# A helical minibinder on the sheet of cytidine deaminase

The surface we are looking at belongs to a bacterial cytidine deaminase. It is a stretch of β-strands, rich in valine, leucine, alanine and glycine, with loops and a few charged residues at its edges. A 68-residue minibinder lays two helices across it.

The target sequence: MPCSEDCKAGGVGSALVSHTGAVYTGLCIDTSSSLGFCAEHAAIADMLKHRETRIAGIVAVSCHGTIFPPCGRCRELIRQVDPANWHTRVLVAEGVVLPLCELLPYGKASEPPQLGA

The starting binder: SEEKRERARRMMEALFRAFAELLREIIEEARRRRGEGDDDEEEIEEEIEEIMREAYVRFYNFFYAFIN

Predicted starting complex, target first:
């Protein structure tokens, strides 16, 4: 979905189910200056707006129908939103569901490391 | 255009199929943990259908924007 010459939306779509069974969805935003975010970010923001933090499962697909595993930023976001998301189920390919802990076994610590110190 | 509408339809259908696959795994695992190992296939399908109806509603506005 083109928005302007410098912005597209919906090249990737995502859906998640929370631990209570609620469904949240999102579309990616892509821009020329990397100001956008992944579809998973949008779905998680929708969930947070409804005051939930625990994700039972999440998946994303491209506009061509290909299942995409989450990028590293999305894996960190899922993990950092709630400690229970260590167990979030992620569909990374047809027939392949993995827990987040296998996709991000060593995430950012509770206290951020001193970058550049 | 008709090409854009078809692309949107394909993505939505692919997302729904993928989400249903994910839900089945989650629901079956949860039942295993509770010790409900008997033949509950119909009940599992009903849970999946309920959640998928919610997913359809969430994506309805997306389709509307592409088909209109």
């Amino acid at each position: 979905m083109p928005c302007s010459e410098d912005c597209k939306a919906g090249g990737v779509g995502s859906a998640l189910v929370s631990h209570t069974g609620a469904v949240y969805t999102g579309l990616c935003i892509d821009t020329s200056s990397s100001l956008g975010f992944c579809a998973e970010h949008a779905a998680i923001a929708d969930m947070l707006k409804h005051r939930e933090t625990r994700i039972a499962g999440i998946v994303a697909v491209s506009c061509h129908g290909t299942i995409f595993p989450p990028c590293g930023r999305c894996r960190e976001l899922i993990r950092q939103v709630d400690p229970a998301n260590w167990h979030t189920r992620v569909l990374v390919a047809e027939g392949v569901v993995l827990p987040l802990c296998e996709l991000l076994p060593y995430g950012k610590a509770s206290e951020p490391p001193q970058l550049g110190a | 255009s008709e090409e854009k509408r078809e692309r949107a339809r394909r993505m939505m259908e692919a997302l729904f199929r993928a989400f249903a696959e994910l839900l089945r795994e989650i629901i079956e695992e949860a039942r295993r943990r509770r010790g409900e190992g008997d033949d509950d296939e119909e009940e599992i399908e009903e849970e999946i259908e309920e959640i998928m109806r919610e997913a359809y509603v969430r994506f309805y506005n997306f389709f509307y924007a592409f088909i209109n």

All structures and outcomes here come from computational prediction, and real binding may differ. Each candidate is built on the best design so far, the baseline, and compared with it.

## The middle of helix 1

We begin with A18I/F19S/I51R, and predicted binding is sharply reduced. In the baseline, binder F19 lies against target A15, L16, V17, V23 and V59, while binder A18 meets target I67 and binder I51 only grazes the surface. The candidate cannot be placed reliably, so we have no new contacts to read. Swapping a large ring for serine probably leaves the hydrophobic patch uncovered, though the other substitutions may contribute.

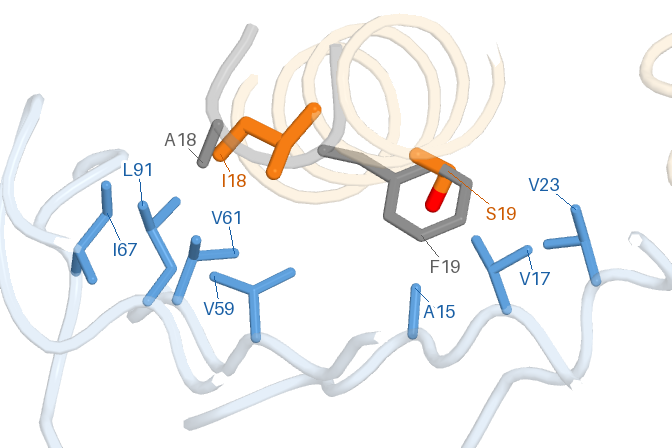
F19S and A18I near target A15, V17, V23, V59 and I67, with old side chains in gray, new ones in orange and target residues in blue. Only one of the repeated predictions is pictured each time, with dashes for its possible hydrogen bonds; the text goes by what most predictions agree on, which may be fewer bonds.

A18V/F19E also scores far below the baseline. Again the model settles on no dependable arrangement. Glutamate would bring a charge into the nonpolar patch that binder F19 covers, a likely cost. Both candidates also enlarge binder A18, however, so we cannot separate the two positions.

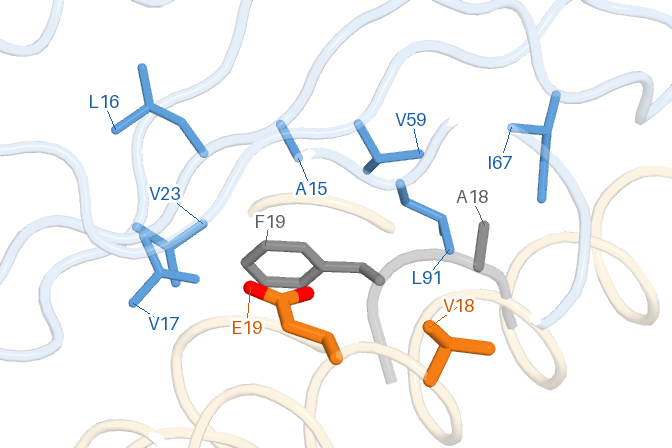
F19E and A18V with target A15, L16, V17, V23, V59 and I67.

## Along both helices

With E29D/F62M, predicted binding is improved. Binder D29 keeps the salt bridge that glutamate made with target R89. On helix 2, binder F62 touches only target L27, whereas M62 reaches T25, G26 and L27, perhaps because a flexible chain follows the strand better than a rigid ring. Binder A18 also picks up target V59. Both substitutions enter the baseline, with the credit undivided.

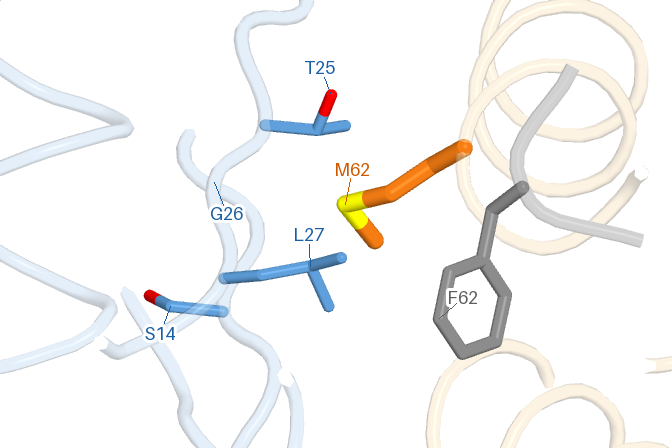
F62M beside target T25, G26 and L27.

R7H/L22Y/F66V has a strongly negative predicted effect. In the baseline, binder L22 nestles among target G57, I58, V59, R89, L91 and V97. Binder R7 rests against target C63, and binder F66 against target M1 and L27. The candidate has no trustworthy placement, but tyrosine may well be too bulky and polar for the leucine's site.

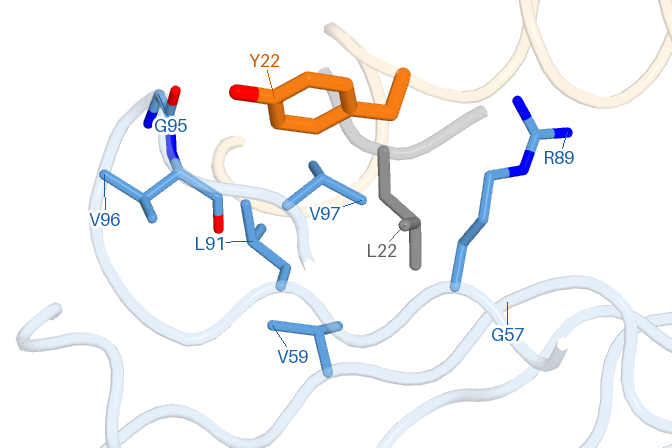
L22Y among target G57, V59, R89, L91 and V97.

M11Q/R58K is predicted to boost binding. Binder M11 simply leans on target V12, S62 and C63. Glutamine keeps the latter two contacts and adds hydrogen bonds to the backbone of target G10, V61 and S62. An amide can both donate and accept hydrogen bonds, which plausibly suits this exposed backbone. Binder K58 bonds to the backbone of target V23 just as arginine did, and binder E54 now bonds there too, while a couple of contacts from binder L15 and A18 lapse. We carry both substitutions forward.

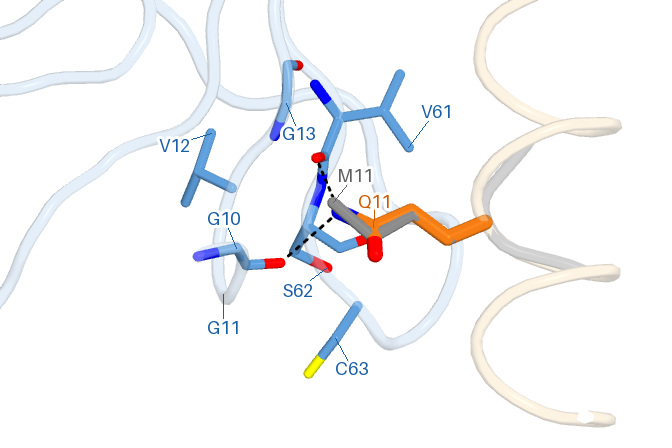
M11Q with target G10, V12, V61, S62 and C63.

## The rim and the outward-facing positions

For E21I/F66Y, predicted binding is essentially unchanged. Isoleucine gives up binder E21's contact with target L91 and its hydrogen bond to the backbone of target G95. Binder Y66 keeps target M1 but leaves A9, G10 and L27. These rim contacts seem to matter little, and the baseline stays.

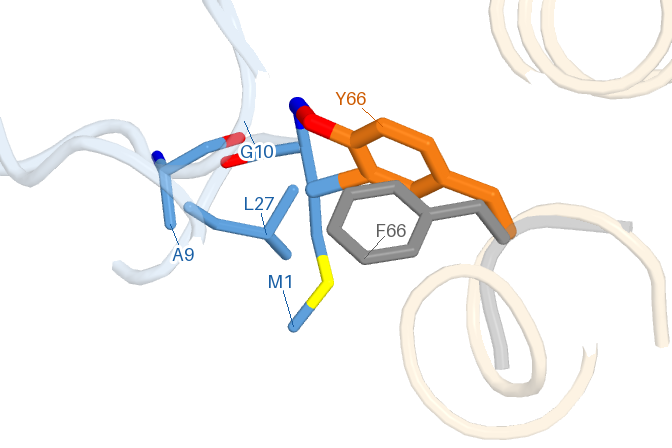
F66Y near target M1, A9, G10 and L27.

E54V/A65P scores about level with the baseline. Binder V54 still touches target V23 but cannot make glutamate's hydrogen bond to its backbone, which suggests that the bond is dispensable. Binder position 65 makes no lasting contact as either residue. Proline usually disrupts a helix, but may be tolerated so near the chain's end.

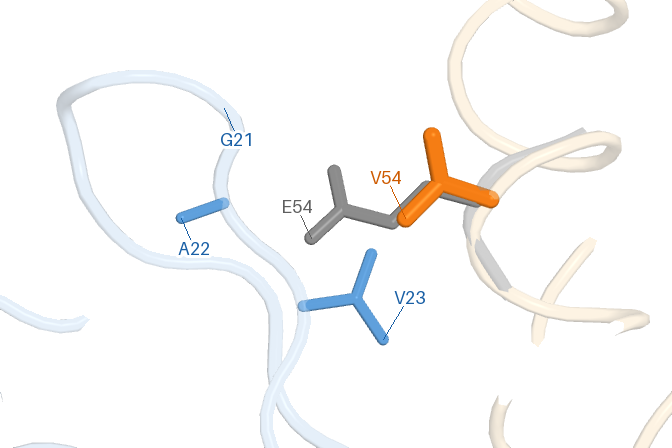
E54V beside target G21, A22 and V23.

The predicted effect of K4R/D38P is neutral. Neither binder position engages the target steadily, before or after. Position 4 keeps its positive charge, and position 38 lies in the loop between the helices, where proline is generally easier to accommodate. Neither substitution is kept.

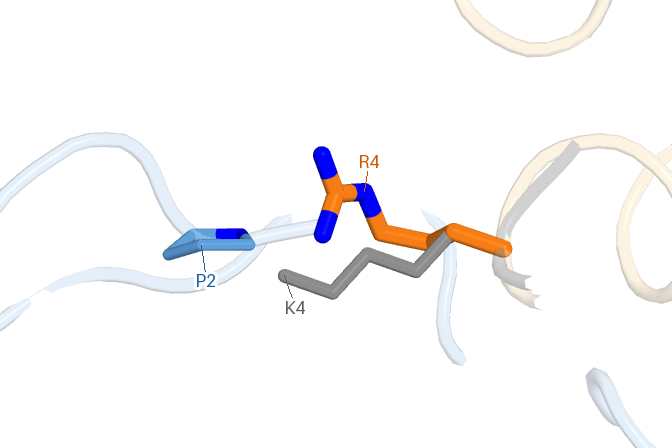
K4R with target P2.

## Over the strands and the C63 loop

Q11R/L22F/I51V is predicted to diminish binding. Binder R11 loses glutamine's backbone hydrogen bonds and only brushes target C63 and H64. Binder F22 keeps the leucine's neighbors and adds target V90, while binder V51 loses target V17. The whole binder shifts, giving up contacts with target S14 and G65 and forming others. Both aromatics tried at position 22 appear in weaker candidates, so crowding is plausible, though the lost hydrogen bonds could matter as much.

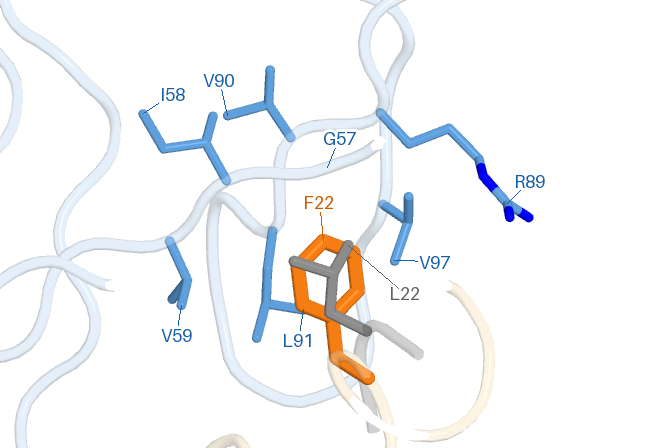
L22F among target G57, I58, V59, R89, V90, L91 and V97.

R7V/I26V leaves predicted binding about where it is. Binder V7 still meets target C63, and binder V26 still meets target A56 and R89. A smaller nonpolar side chain seems sufficient at both sites, even though binder Q11 drops its bond to target S62 and binder L22 slips off target V97. We keep the baseline.

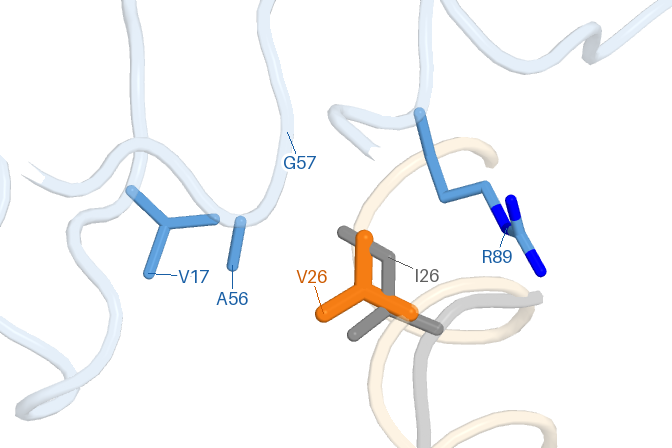
I26V with target V17, A56, G57 and R89.

With F19Y/F66I, predicted binding is reduced. Binder Y19 holds most of phenylalanine's patch but loses target V59, and binder I66 retains only target M1. Binder L22 also leaves target V97, and binder E54 loses its hydrogen bond. Since Y66 shed the same contacts as I66 without evident cost, suspicion falls on position 19, where a hydroxyl may sit poorly among nonpolar neighbors.

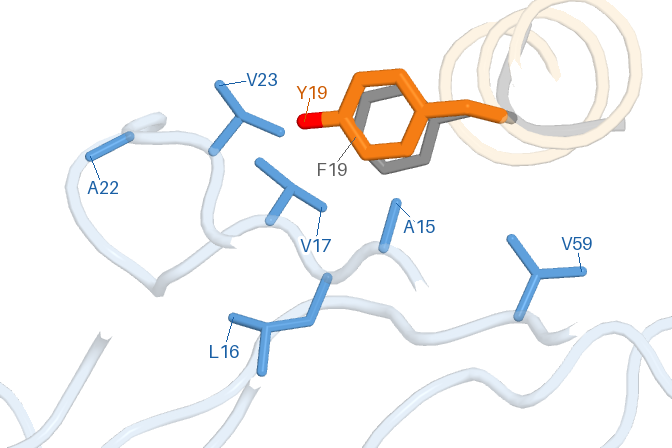
F19Y against target A15, L16, V17, V23 and V59.

E25Y/F66Y makes no appreciable difference to predicted binding. Binder Y25 keeps glutamate's contact with target V97 and adds target R89, while binder Y66 again holds only target M1. Both rim positions apparently have room for a tyrosine, but the candidate is not adopted.

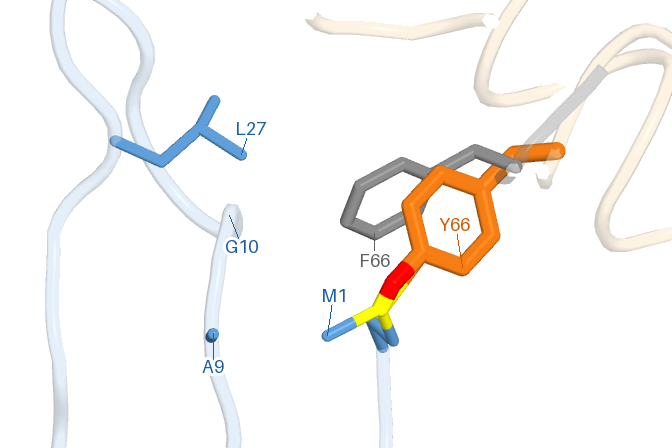
F66Y with target M1, A9, G10 and L27.

For Q11N/E21Q/F59K, the predicted effect is strongly negative. Binder N11 has the same amide as glutamine on a shorter chain, and it touches target C63 without making the backbone bonds. Binder K59 abandons target A15 and T25, which phenylalanine covered. Binder Q21 keeps the bond to target G95 and adds one to E94. The likeliest costs are the shorter reach at 11 and the loss of hydrophobic cover at 59, in unknown proportion.

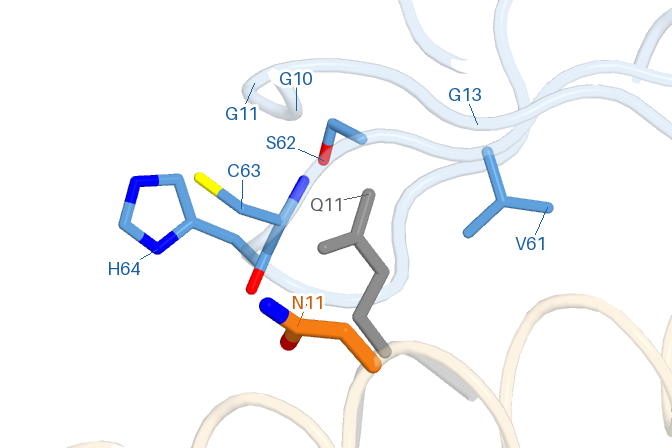
Q11N near target G10, V61, S62 and C63.

## The flanks of the interface

K4E/R7F scores below the baseline. Binder F7 makes only glancing contact with target C63 and H64, where arginine lay against C63. Binder position 4 stays clear of the target, although its charge is reversed. Valine was tolerated at 7, so the ring's shape is a more likely problem than the loss of arginine's charge. An effect of E4 remains possible.

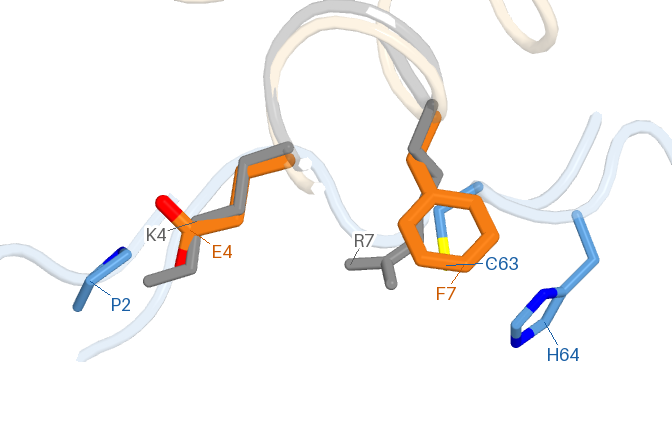
R7F and K4E with target P2, C63 and H64.

The predicted effect of E25V/Y56R/F63Y is positive. Binder V25 touches target V97, as glutamate did, but now offers it a nonpolar partner. Binder Y63 keeps phenylalanine's contact with target L27, and binder position 56 has no steady partner either way. Binder A18 regains target V59. Such small differences do not really explain the gain, and all three substitutions join the baseline.

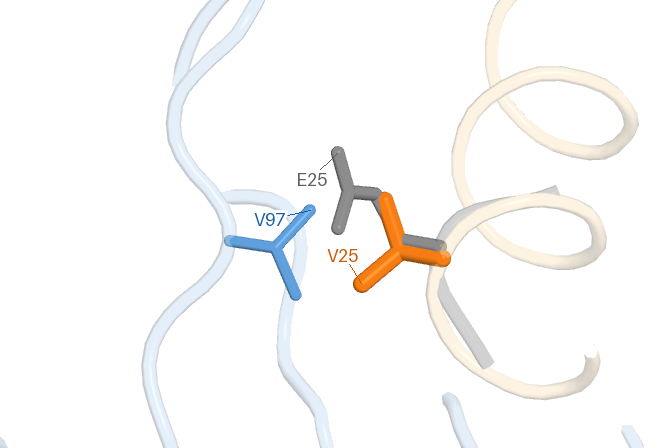
E25V beside target V97.

With I26V/I48V, predicted binding is practically unchanged. Binder V26 once more keeps target A56 and R89, and binder position 48 stays off the interface. Binder A18 loses target V59, binder L22 loses target V97, and binder E54 loses its hydrogen bond, all with little apparent consequence. The baseline stands.

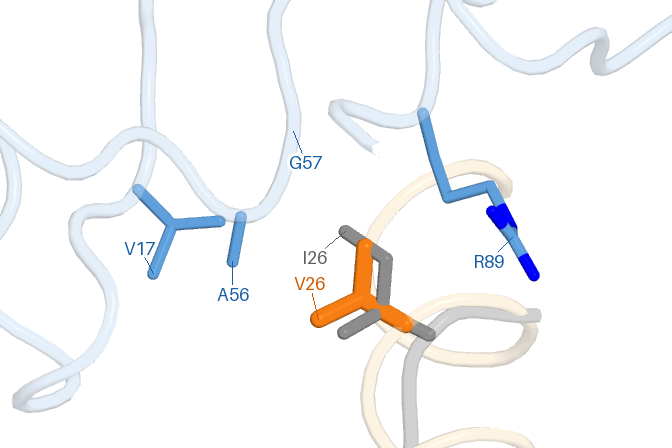
I26V near target A56, G57 and R89.

Q11V/I51Y/E54F is predicted to diminish binding greatly. Binder V11 still touches target S62 and C63, but its side chain cannot form hydrogen bonds. Binder Y51 trades target V17 for G21, while binder F54 and A55 both lose target V23. Valine at 54 had already removed that position's hydrogen bond without evident harm. More likely, the two new rings disturb how helix 2 sits, adding to the loss at 11.

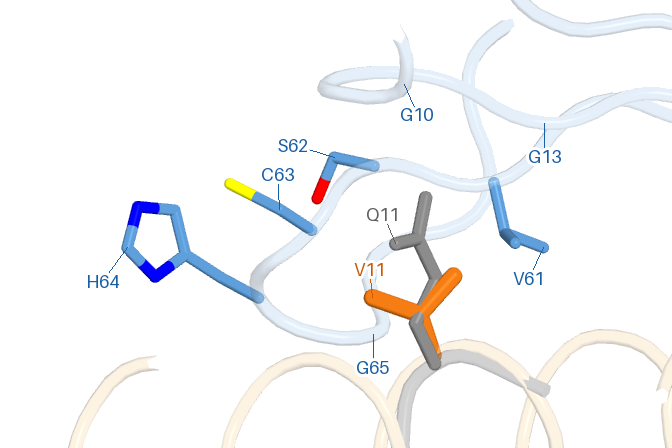
Q11V with target G10, V61, S62 and C63.

## What this surface wants

The best design carries M11Q/E25V/E29D/Y56R/R58K/F62M/F63Y. It scores far above the starting binder, and its interface is predicted with confidence.

Its sequence: SEEKRERARRQMEALFRAFAELLRVIIEDARRRRGEGDDDEEEIEEEIEEIMREARVKFYNMYYAFIN

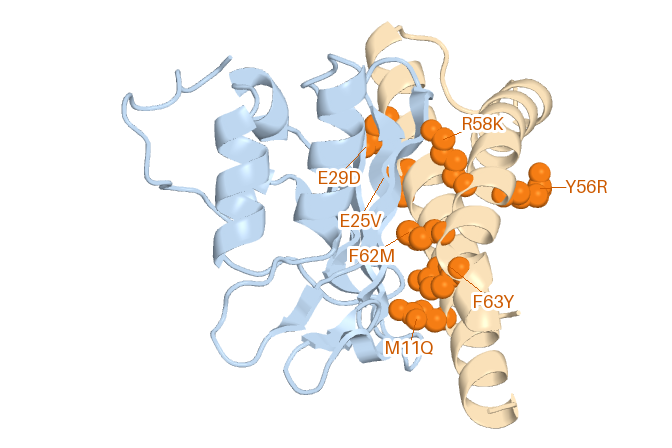
The final complex, with the target in pale blue, the binder in pale orange and side chains that differ from the start as orange spheres.

The predictions favor a hydrophobic center on helix 1. Binder F19 covers the patch around target A15, V17, V23 and V59, and binder L22 fits between target V59, R89, L91 and V97, with binder L15 and a small A18 alongside. Candidates with polar or charged residues at 19, or aromatics at 22, all score lower, although each carries other substitutions too.

At the loop end, they favor glutamine at binder position 11, long enough to bond with the backbone of target V61 and S62. Arginine, asparagine and valine all lose those bonds. At the opposite end, the best design pairs binder D29 with target R89 and binder V25 with target V97.

On helix 2, the favored arrangement has binder I51 on target V17, K58 bonded to the backbone of target V23, and F59 and M62 along the strand around target T25. Binder positions 21, 26, 54 and 66 tolerate some change. The predictions counsel against rings at binder positions 7, 51 and 54, and above all against trading the hydrophobic cover at 19 or 59 for a polar or charged side chain.